# Editing a minibinder against a DUF3617 family protein

The target is a DUF3617 family protein from Sphingomonadales.

Target sequence: MRLRFAIPLMLVPFSAEAQPAPDLKALQGFAPGAWQVTAIGGQSSSSQCLQDSAALLMGGRPGAQCSFSIIADSADSGTVTYRCSSGRSGRTSIRRDAKGIFTVDAQGLENGHPFQDRSEWRRSGGC

Starting binder: DDEEEIDVVTFDDDRSAIAIYPWGDDNGPDVAPFPPVRNAEEARRALAEEFPDYDVELLSERFEPAPPGADRDYTVLRFRLRRR

In silico complex, binder last:
């Protein structure tokens, strides 16, 4: 009796961005393009091109291998928690103030160090 | 049981604050917005208003300079909340 099957080595693919952004109702008005970012309570302003709504949930700094949990999901607002393999974890609240305008309130821990940011994101056009 | 520890973190540049609660989910402790506070006594009062059935005691106050790669100094105010 001979048993002979070469068991193929299963390659498990790795993906740095495998987890999709959570499906919040307030983000249904999001569109890719150029966004102007203004710190609330500060004077800094910048512009970024965004390809997807997950960037808003990360304050414009998408992490690697992040997972999200939804804590609140309303028509014009939402709150998530998240953790990334980079050692960042956080809570982000978004509010859609108007078409193409969001307030983003983010706080959390980055490698044990607390952070807190509030910003207005305003779509200004195409990239 | 009836005791909790809560950290209130204040950012020195604009007096913004967050709270770090001991409860949370798979993504870590619950970190939430906190009213701006100027000192430990204001933070204690804010916690006492949020948790009226608890005695609130400051355990420590520790300044932390901004870590490498960060730009905001902060102060950690650690409180014990004990149910009356």
């Amino acid at each position: 009796m001979r048993l002979r099957f070469a068991i193929p080595l299963m390659l498990v693919p790795f993906s740095a961005e495998a987890q999709p952004a959570p499906d919040l109702k307030a983000l249904q008005g999001f569109a890719p393009g150029a966004w102007q970012v203004t710190a609330i309570g500060g004077q800094s302003s910048s512009s970024q091109c965004l390809q997807d709504s997950a960037a808003l949930l990360m304050g414009g700094r998408p992490g690697a291998q992040c997972s999200f949990s939804i804590i609140a999901d309303s028509a014009d607002s939402g709150t998530v928690t998240y953790r990334c393999s980079s050692g960042r974890s956080g809570r982000t609240s978004i509010r859609r103030d108007a078409k193409g305008i969001f307030t983003v309130d983010a706080q959390g821990l980055e490698n044990g160090h607390p952070f807190q940011d509030r910003s207005e994101w305003r779509r200004s056009g195409g990239c | 049981d009836d005791e909790e520890e809560i950290d209130v973190v204040t950012f020195d540049d604009d007096r913004s604050a967050i709270a770090i609660y001991p409860w949370g989910d798979d993504n870590g402790p619950d970190v939430a917005p906190f009213p701006p506070v100027r000192n430990a006594e204001e933070a204690r009062r804010a916690l006492a208003e949020e948790f009226p059935d608890y005695d609130v005691e400051l355990l420590s106050e520790r300044f932390e300079p901004a870590p490498p790669g960060a730009d905001r100094d902060y102060t950690v105010l650690r409180f014990r909340l004990r149910r009356r």

Every structure and binding outcome here is a computed prediction, presumably a reasonable guess, and none has been measured.

## Variant 1

If the binder differed from the incumbent, the best design so far, only by I to G at position 18 and N to D at position 27, would predicted binding stay the same? No, it would fall sharply, so the starting design stays.

The variant cannot be placed reliably on the target. In the incumbent, strand residue I18 rests against target Q107 and Q116, while loop residue N27 hydrogen-bonds to target S69, T81 and R83. Glycine removes a packing side chain and aspartate lacks asparagine's donor group, so either edit could be responsible.

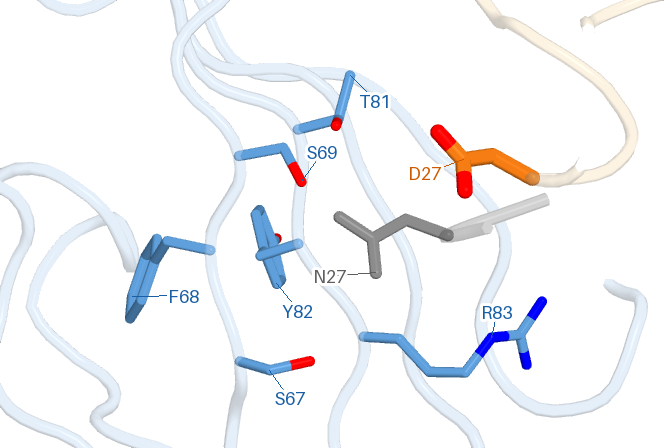
N to D at position 27, overlaid on the earlier pose near target S69, T81 and R83, with the old side chain gray, the new one orange and target residues blue. These views use one predicted model apiece and draw its polar contacts as dashes; a bond that most other predictions lack is treated as absent in the text.

## Variant 2

Do E to D at position 3 and E to R at position 49 reduce predicted binding? No, it holds about level, and the incumbent stays.

These binder positions, in the first strand and the helix, make no lasting target contact before or after. Hydrogen bonds from binder D25 and N27 to target T81 disappear, at little apparent cost.

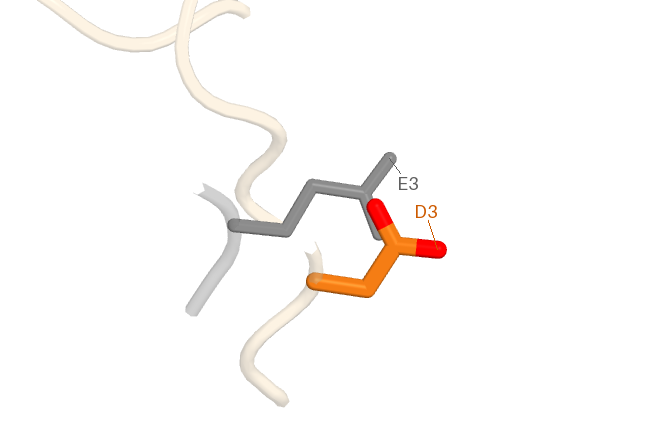
E to D at position 3, with no target residue near enough to draw.

## Variant 3

Do R to I at position 72 and Y to D at position 74 make a weaker binder in the model? Yes, plainly weaker, and both are dropped.

Binder loop residue R72 hydrogen-bonds to the backbone of target Q116, a contact isoleucine loses. Binder strand residue Y74 hydrogen-bonds to target H113 and lies against P114, whereas aspartate only grazes them. A short, charged side chain probably covers these rings poorly.

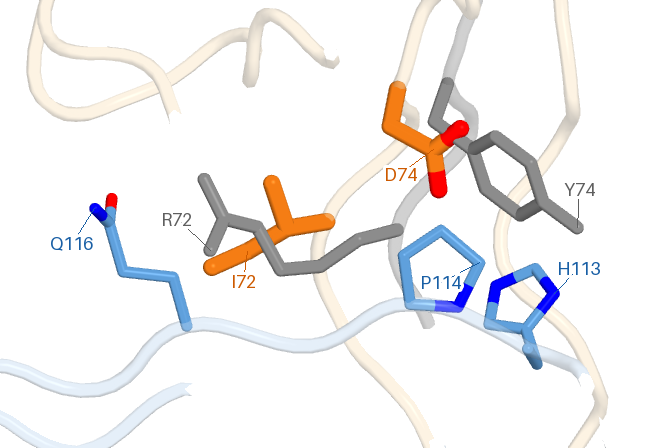
Y to D at position 74 and R to I at position 72, with target H113, P114 and Q116.

## Variant 4

Following D to K at position 30 and Y to V at position 74, how does predicted binding compare with the incumbent's? It is better, and both edits enter the new incumbent.

Binder V74 gives up tyrosine's hydrogen bond but sits against target H113 and P114, and binder E64 now hydrogen-bonds to H113. A compact nonpolar group may suit this patch. In the binder's loop, K30 forfeits aspartate's salt bridge to target R91, so that bridge appears dispensable. Neither edit can be credited alone.

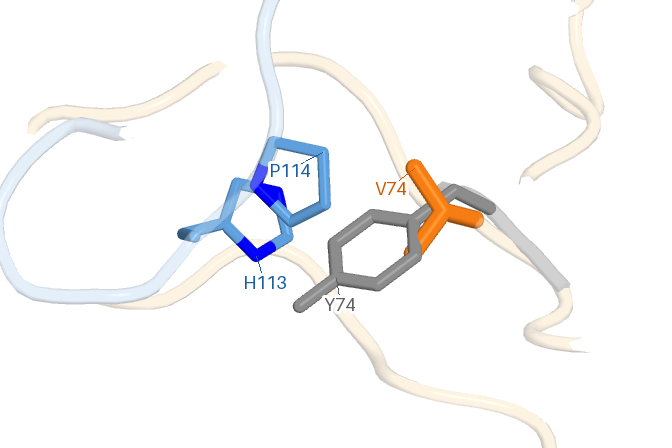
Y to V at position 74, beside target H113 and P114.

## Variant 5

What do A to E at position 32 and R to W at position 72 do to complex formation? It is predicted to be strongly disfavoured, and the incumbent stays.

No dependable pose emerges. Binder A32 lies in a strand, just within reach of target R91 and Q107, so glutamate might seem a natural partner for R91. It may lack room, or the bulky tryptophan may disrupt binder R72's bonds to target H113 and Q116.

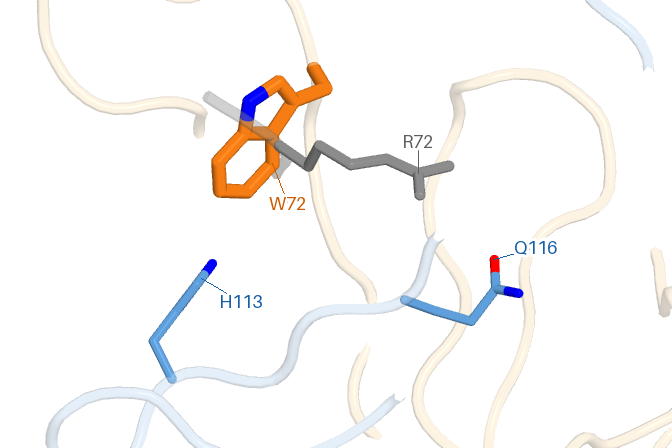
R to W at position 72, overlaid on the earlier pose near target H113 and Q116.

## Variant 6

Is it true that P to T at position 33 and E to D at position 64 would impair recognition? Yes, the predicted loss is large, and neither is kept.

Binder T33 replaces proline's packing on target Q107 with hydrogen bonds to D105 and Q107. Meanwhile the shorter binder D64 loses glutamate's bond to target H113. The new bonds may not repay the loss of proline's rigidity or glutamate's reach.

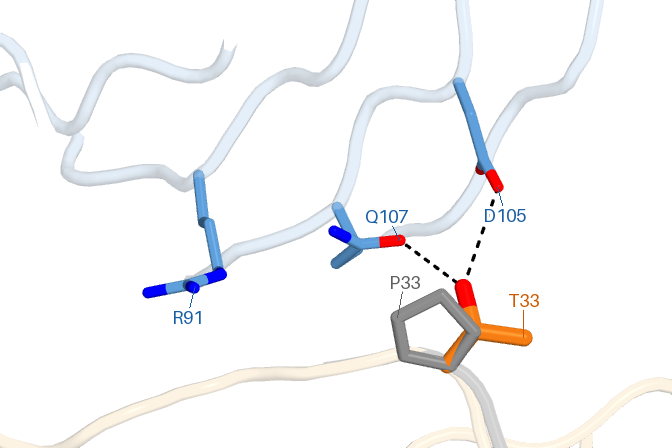
P to T at position 33, with target R91, D105 and Q107.

## Variant 7

With only F to W at position 11 and A to R at position 32, would predicted binding be unchanged? No, it would drop steeply, so the incumbent remains.

The model finds no convincing placement. Binder strand residue F11 lies across target P114, F115 and Q116, where a larger ring may not fit. Arginine at 32 could also repel target R91.

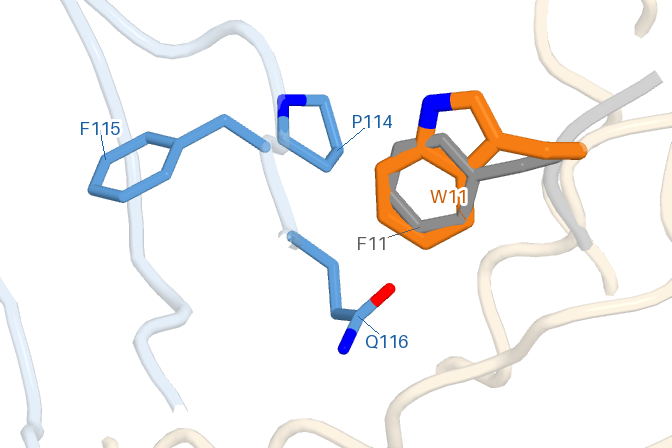
F to W at position 11, overlaid on the earlier pose against target P114, F115 and Q116.

## Variant 8

Do A to L at position 32 and R to K at position 72 reduce predicted binding? Yes, greatly, and both are discarded.

Binder K72 keeps arginine's bonds to target H113 and Q116, and L32 gains packing against target R91. However, the pose shifts and binder D25 loses its hold on target T81. Extra bulk at 32 may push the binder out of position.

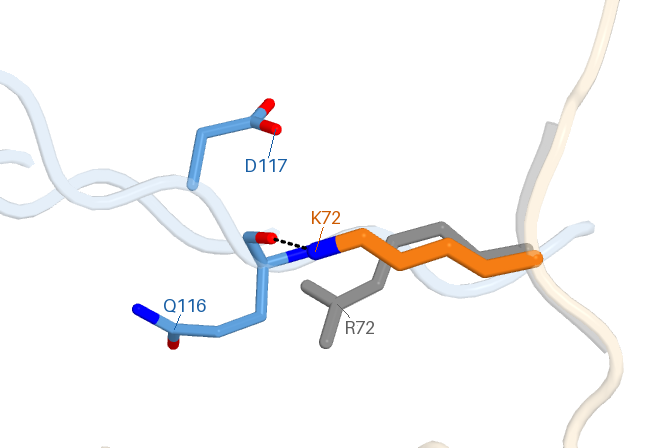
R to K at position 72, with the old binder overlaid on the new pose near target Q116 and D117.

## Variant 9

Do D to N at position 26 and A to I at position 66 weaken the binder in the model? Yes, by a wide margin, and the incumbent stands.

These binder loop residues only skim target R83 and H113 respectively, and their replacements make no lasting contact. Binder E64 and V74 both lose H113, although binder A70 gains it. The damage may therefore be indirect, through a change in loop shape.

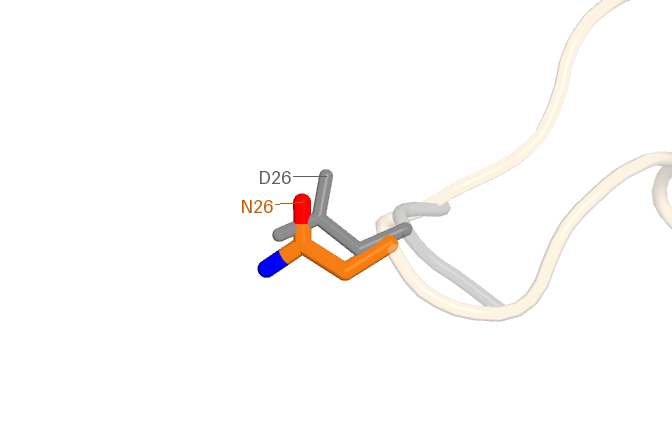
D to N at position 26, with no target residue close enough to show.

## Variant 10

After A to R at position 32 and E to I at position 64, how does predicted binding compare? It is far worse, and neither edit carries forward.

Binder R32 brings positive charge close to target R91, while I64 cannot make glutamate's hydrogen bond to target H113. Binder D25 and N27 also lose part of their grip on target T81 and R83. Repulsion and the missing bond are both plausible causes.

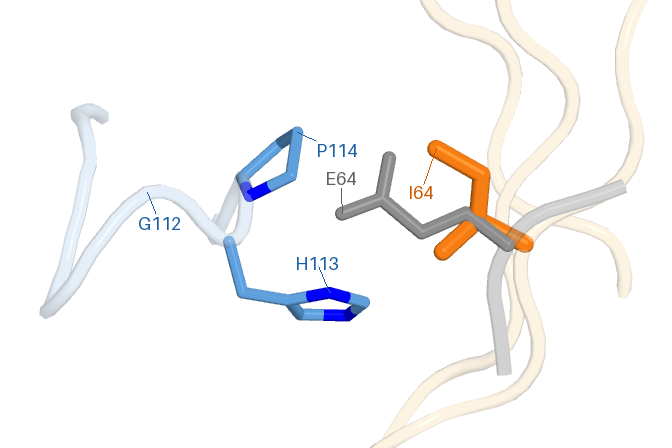
E to I at position 64, near target G112, H113 and P114.

## Variant 11

How should N to D at position 27 and P to D at position 33 affect complex formation? The prediction is strongly against it, so the incumbent stays.

No reliable pose is found, as in the earlier variant with D27. This fits a need for the binder's neutral amide among target S69, T81 and R83, though losing binder P33's packing on target Q107 could matter as much.

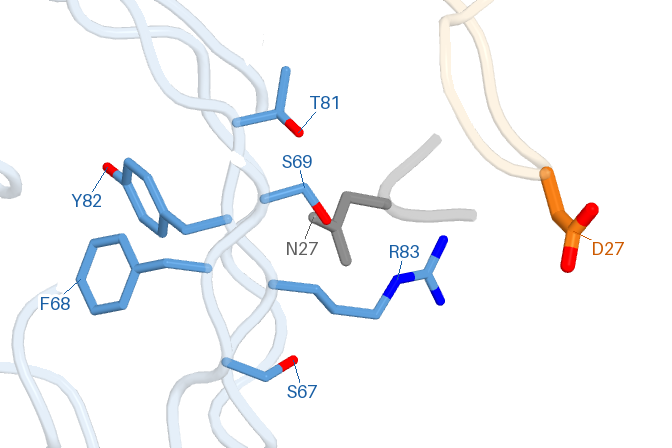
N to D at position 27, overlaid on the earlier pose near target S69, T81, Y82 and R83.

## Variant 12

Would G to Q at position 28 and R to E at position 72 impair recognition? Yes, severely in the model, and both are set aside.

Binder Q28 reaches further than glycine, lying against target R83 and bonding to S89. Its neighbours suffer, with binder D25 losing target T81 and N27 losing S69, which suggests that the loop relies on glycine's flexibility. Binder E72 keeps its backbone bond to target H113 but loses the bond to Q116.

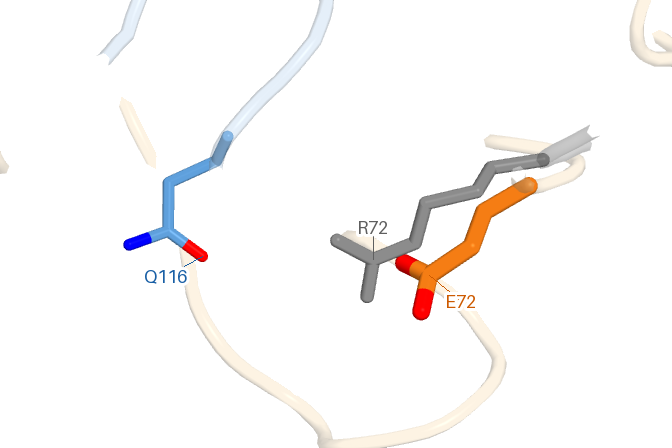
R to E at position 72, beside target Q116.

## Variant 13

If E to N at position 64 and P to H at position 65 were the only differences, would predicted binding hold? No, it would fall a long way, and the incumbent is kept.

The variant has no trustworthy pose. Asparagine may be too short to copy binder E64's bond to target H113. Binder P65 hardly meets H113, but may stiffen the loop beside it.

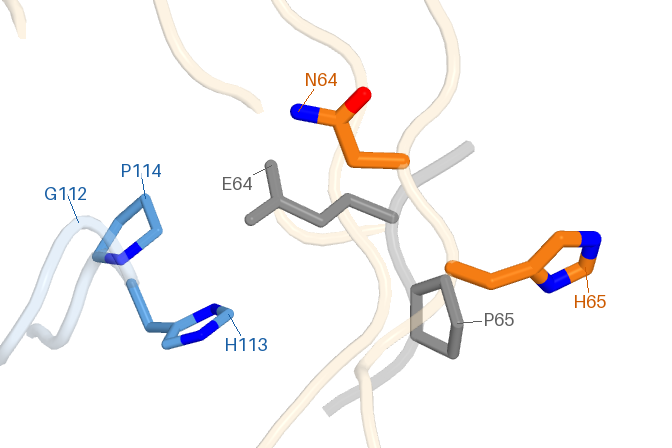
E to N at position 64 and P to H at position 65, near target G112, H113 and P114.

## Variant 14

Do F to S at position 11 and G to A at position 28 lower predicted binding? Yes, drastically, and neither is retained.

Again the binder cannot be placed with confidence. Serine removes the ring that covers target P114, F115 and Q116, and even alanine could restrict the binder's loop beside target R83.

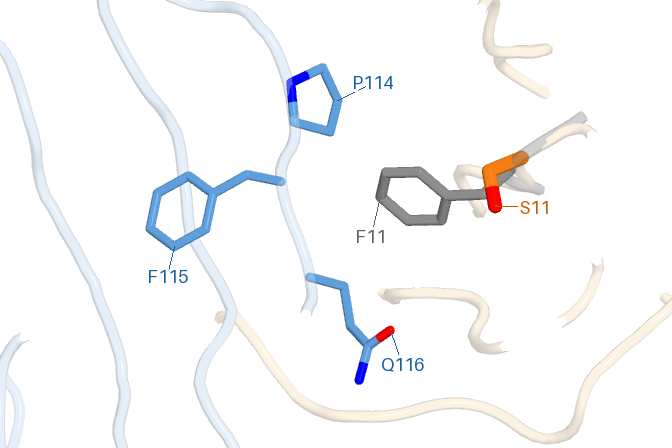
F to S at position 11, overlaid on the earlier pose by target P114, F115 and Q116.

## Variant 15

Do D to Q at position 25 and P to N at position 65 give a weaker predicted binder? Yes, much weaker, so the incumbent continues.

Binder Q25 loses aspartate's hydrogen bond and packing with target T81. Binder N65 grazes target H113 much as proline does, but binder V74 slips off that residue. Since variant 2 tolerates losing the D25 bond, that loss is unlikely to be the whole explanation.

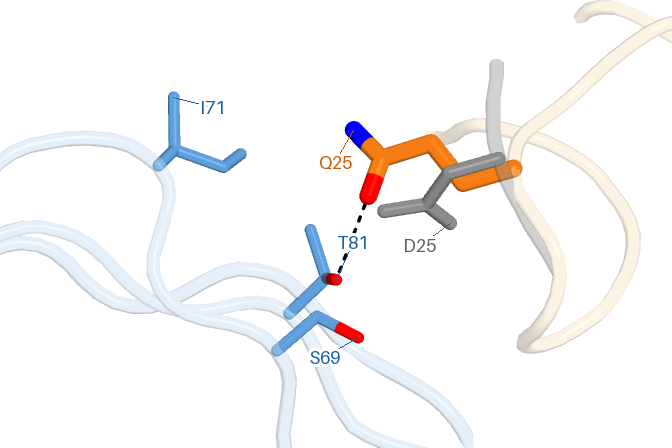
D to Q at position 25, with target S69, I71 and T81.

## Variant 16

Following D to E at position 26 and P to T at position 67, how does the binder compare? It is predicted to bind better, and both edits join the incumbent.

Binder E26 hydrogen-bonds to target S69, presumably thanks to its extra length. Binder T67 rests on target H113 as proline does, and its loop gains contacts from the G69 backbone to target R61 and from A70 to H113. Binder E64 and V74 stop packing on H113. Either edit may supply the improvement.

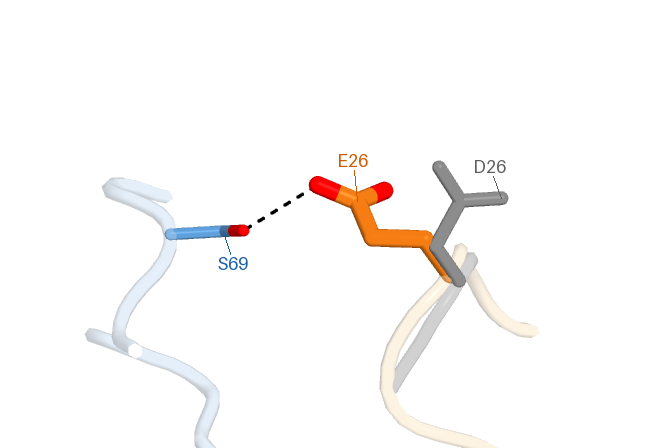
D to E at position 26, beside target S69.

## Variant 17

What is expected of complex formation after E to S at position 26 and G to Y at position 28? It is heavily disfavoured, and the incumbent stays.

Binder S26 trades the bond to target S69 for a backbone bond to R83. Binder Y28 takes over S69, while N27 loses its bonds to S69 and the T81 backbone. The newcomer seems to displace a more useful arrangement.

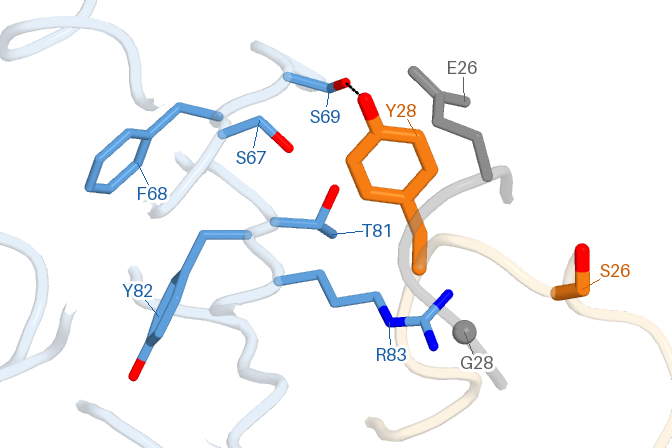
G to Y at position 28 and E to S at position 26, with target S69, T81 and R83.

## Variant 18

Is it true that P to N at position 29 and G to M at position 69 would impair recognition? Yes, the modelled loss is large, and both are rejected.

Binder N29 leans on target T81, whereas proline only brushes L109, and binder N27 loses packing against T81 and R83. Binder M69 meets target E110 but gives up glycine's backbone bond to R61. Replacing proline and glycine may reshape both loops.

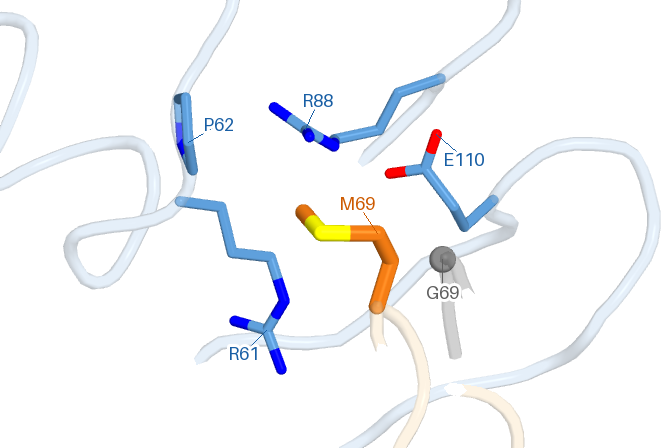
G to M at position 69, near target R61 and E110.

## What this target wants

The best design is variant 16, which is predicted to bind better than the start and has a confidently modelled interface. It carries D to E at position 26, D to K at position 30, P to T at position 67 and Y to V at position 74.

Final binder: DDEEEIDVVTFDDDRSAIAIYPWGDENGPKVAPFPPVRNAEEARRALAEEFPDYDVELLSERFEPATPGADRDVTVLRFRLRRR

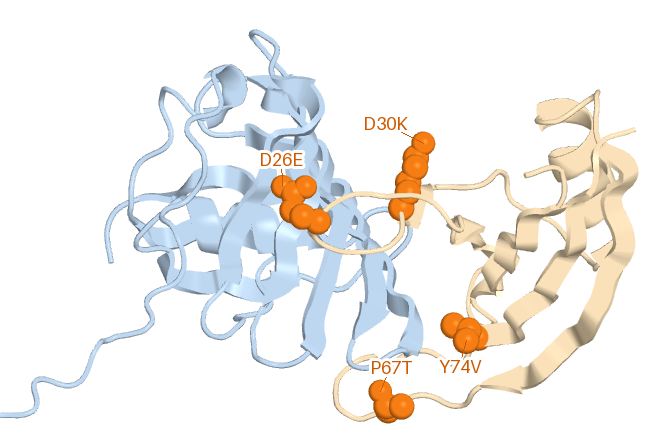
The final complex, with the target pale blue, the binder pale orange and side chains that differ from the start as orange spheres.

Because the edits come in pairs, advice about any single position is an inference. The predictions favor a polar binder loop against target S69, T81 and R83, with aspartate at 25, the longer glutamate at 26 and a neutral asparagine at 27, followed by glycine and proline.

In the binder's strands, they favor nonpolar packing: V9 and F11 on the target's P114 region, I18 on Q107 and Q116, and V31 and P33 around Q107. Position 32 is best left small, since every larger residue tried there belongs to a much poorer variant. Position 30 needs no salt bridge to target R91.

Around target H113, the favored binder keeps E64 and P65, places T67 and A70 against the ring, and has a compact valine at 74. Binder G69 bonds through its backbone to target R61, and R72 reaches the backbone of target Q116.

The predictions discourage resizing the binder's ring at 11, putting aspartate at 27 or 74, and adding side chains at glycines 28 and 69. They give little reward for a new contact that comes at the expense of its neighbours.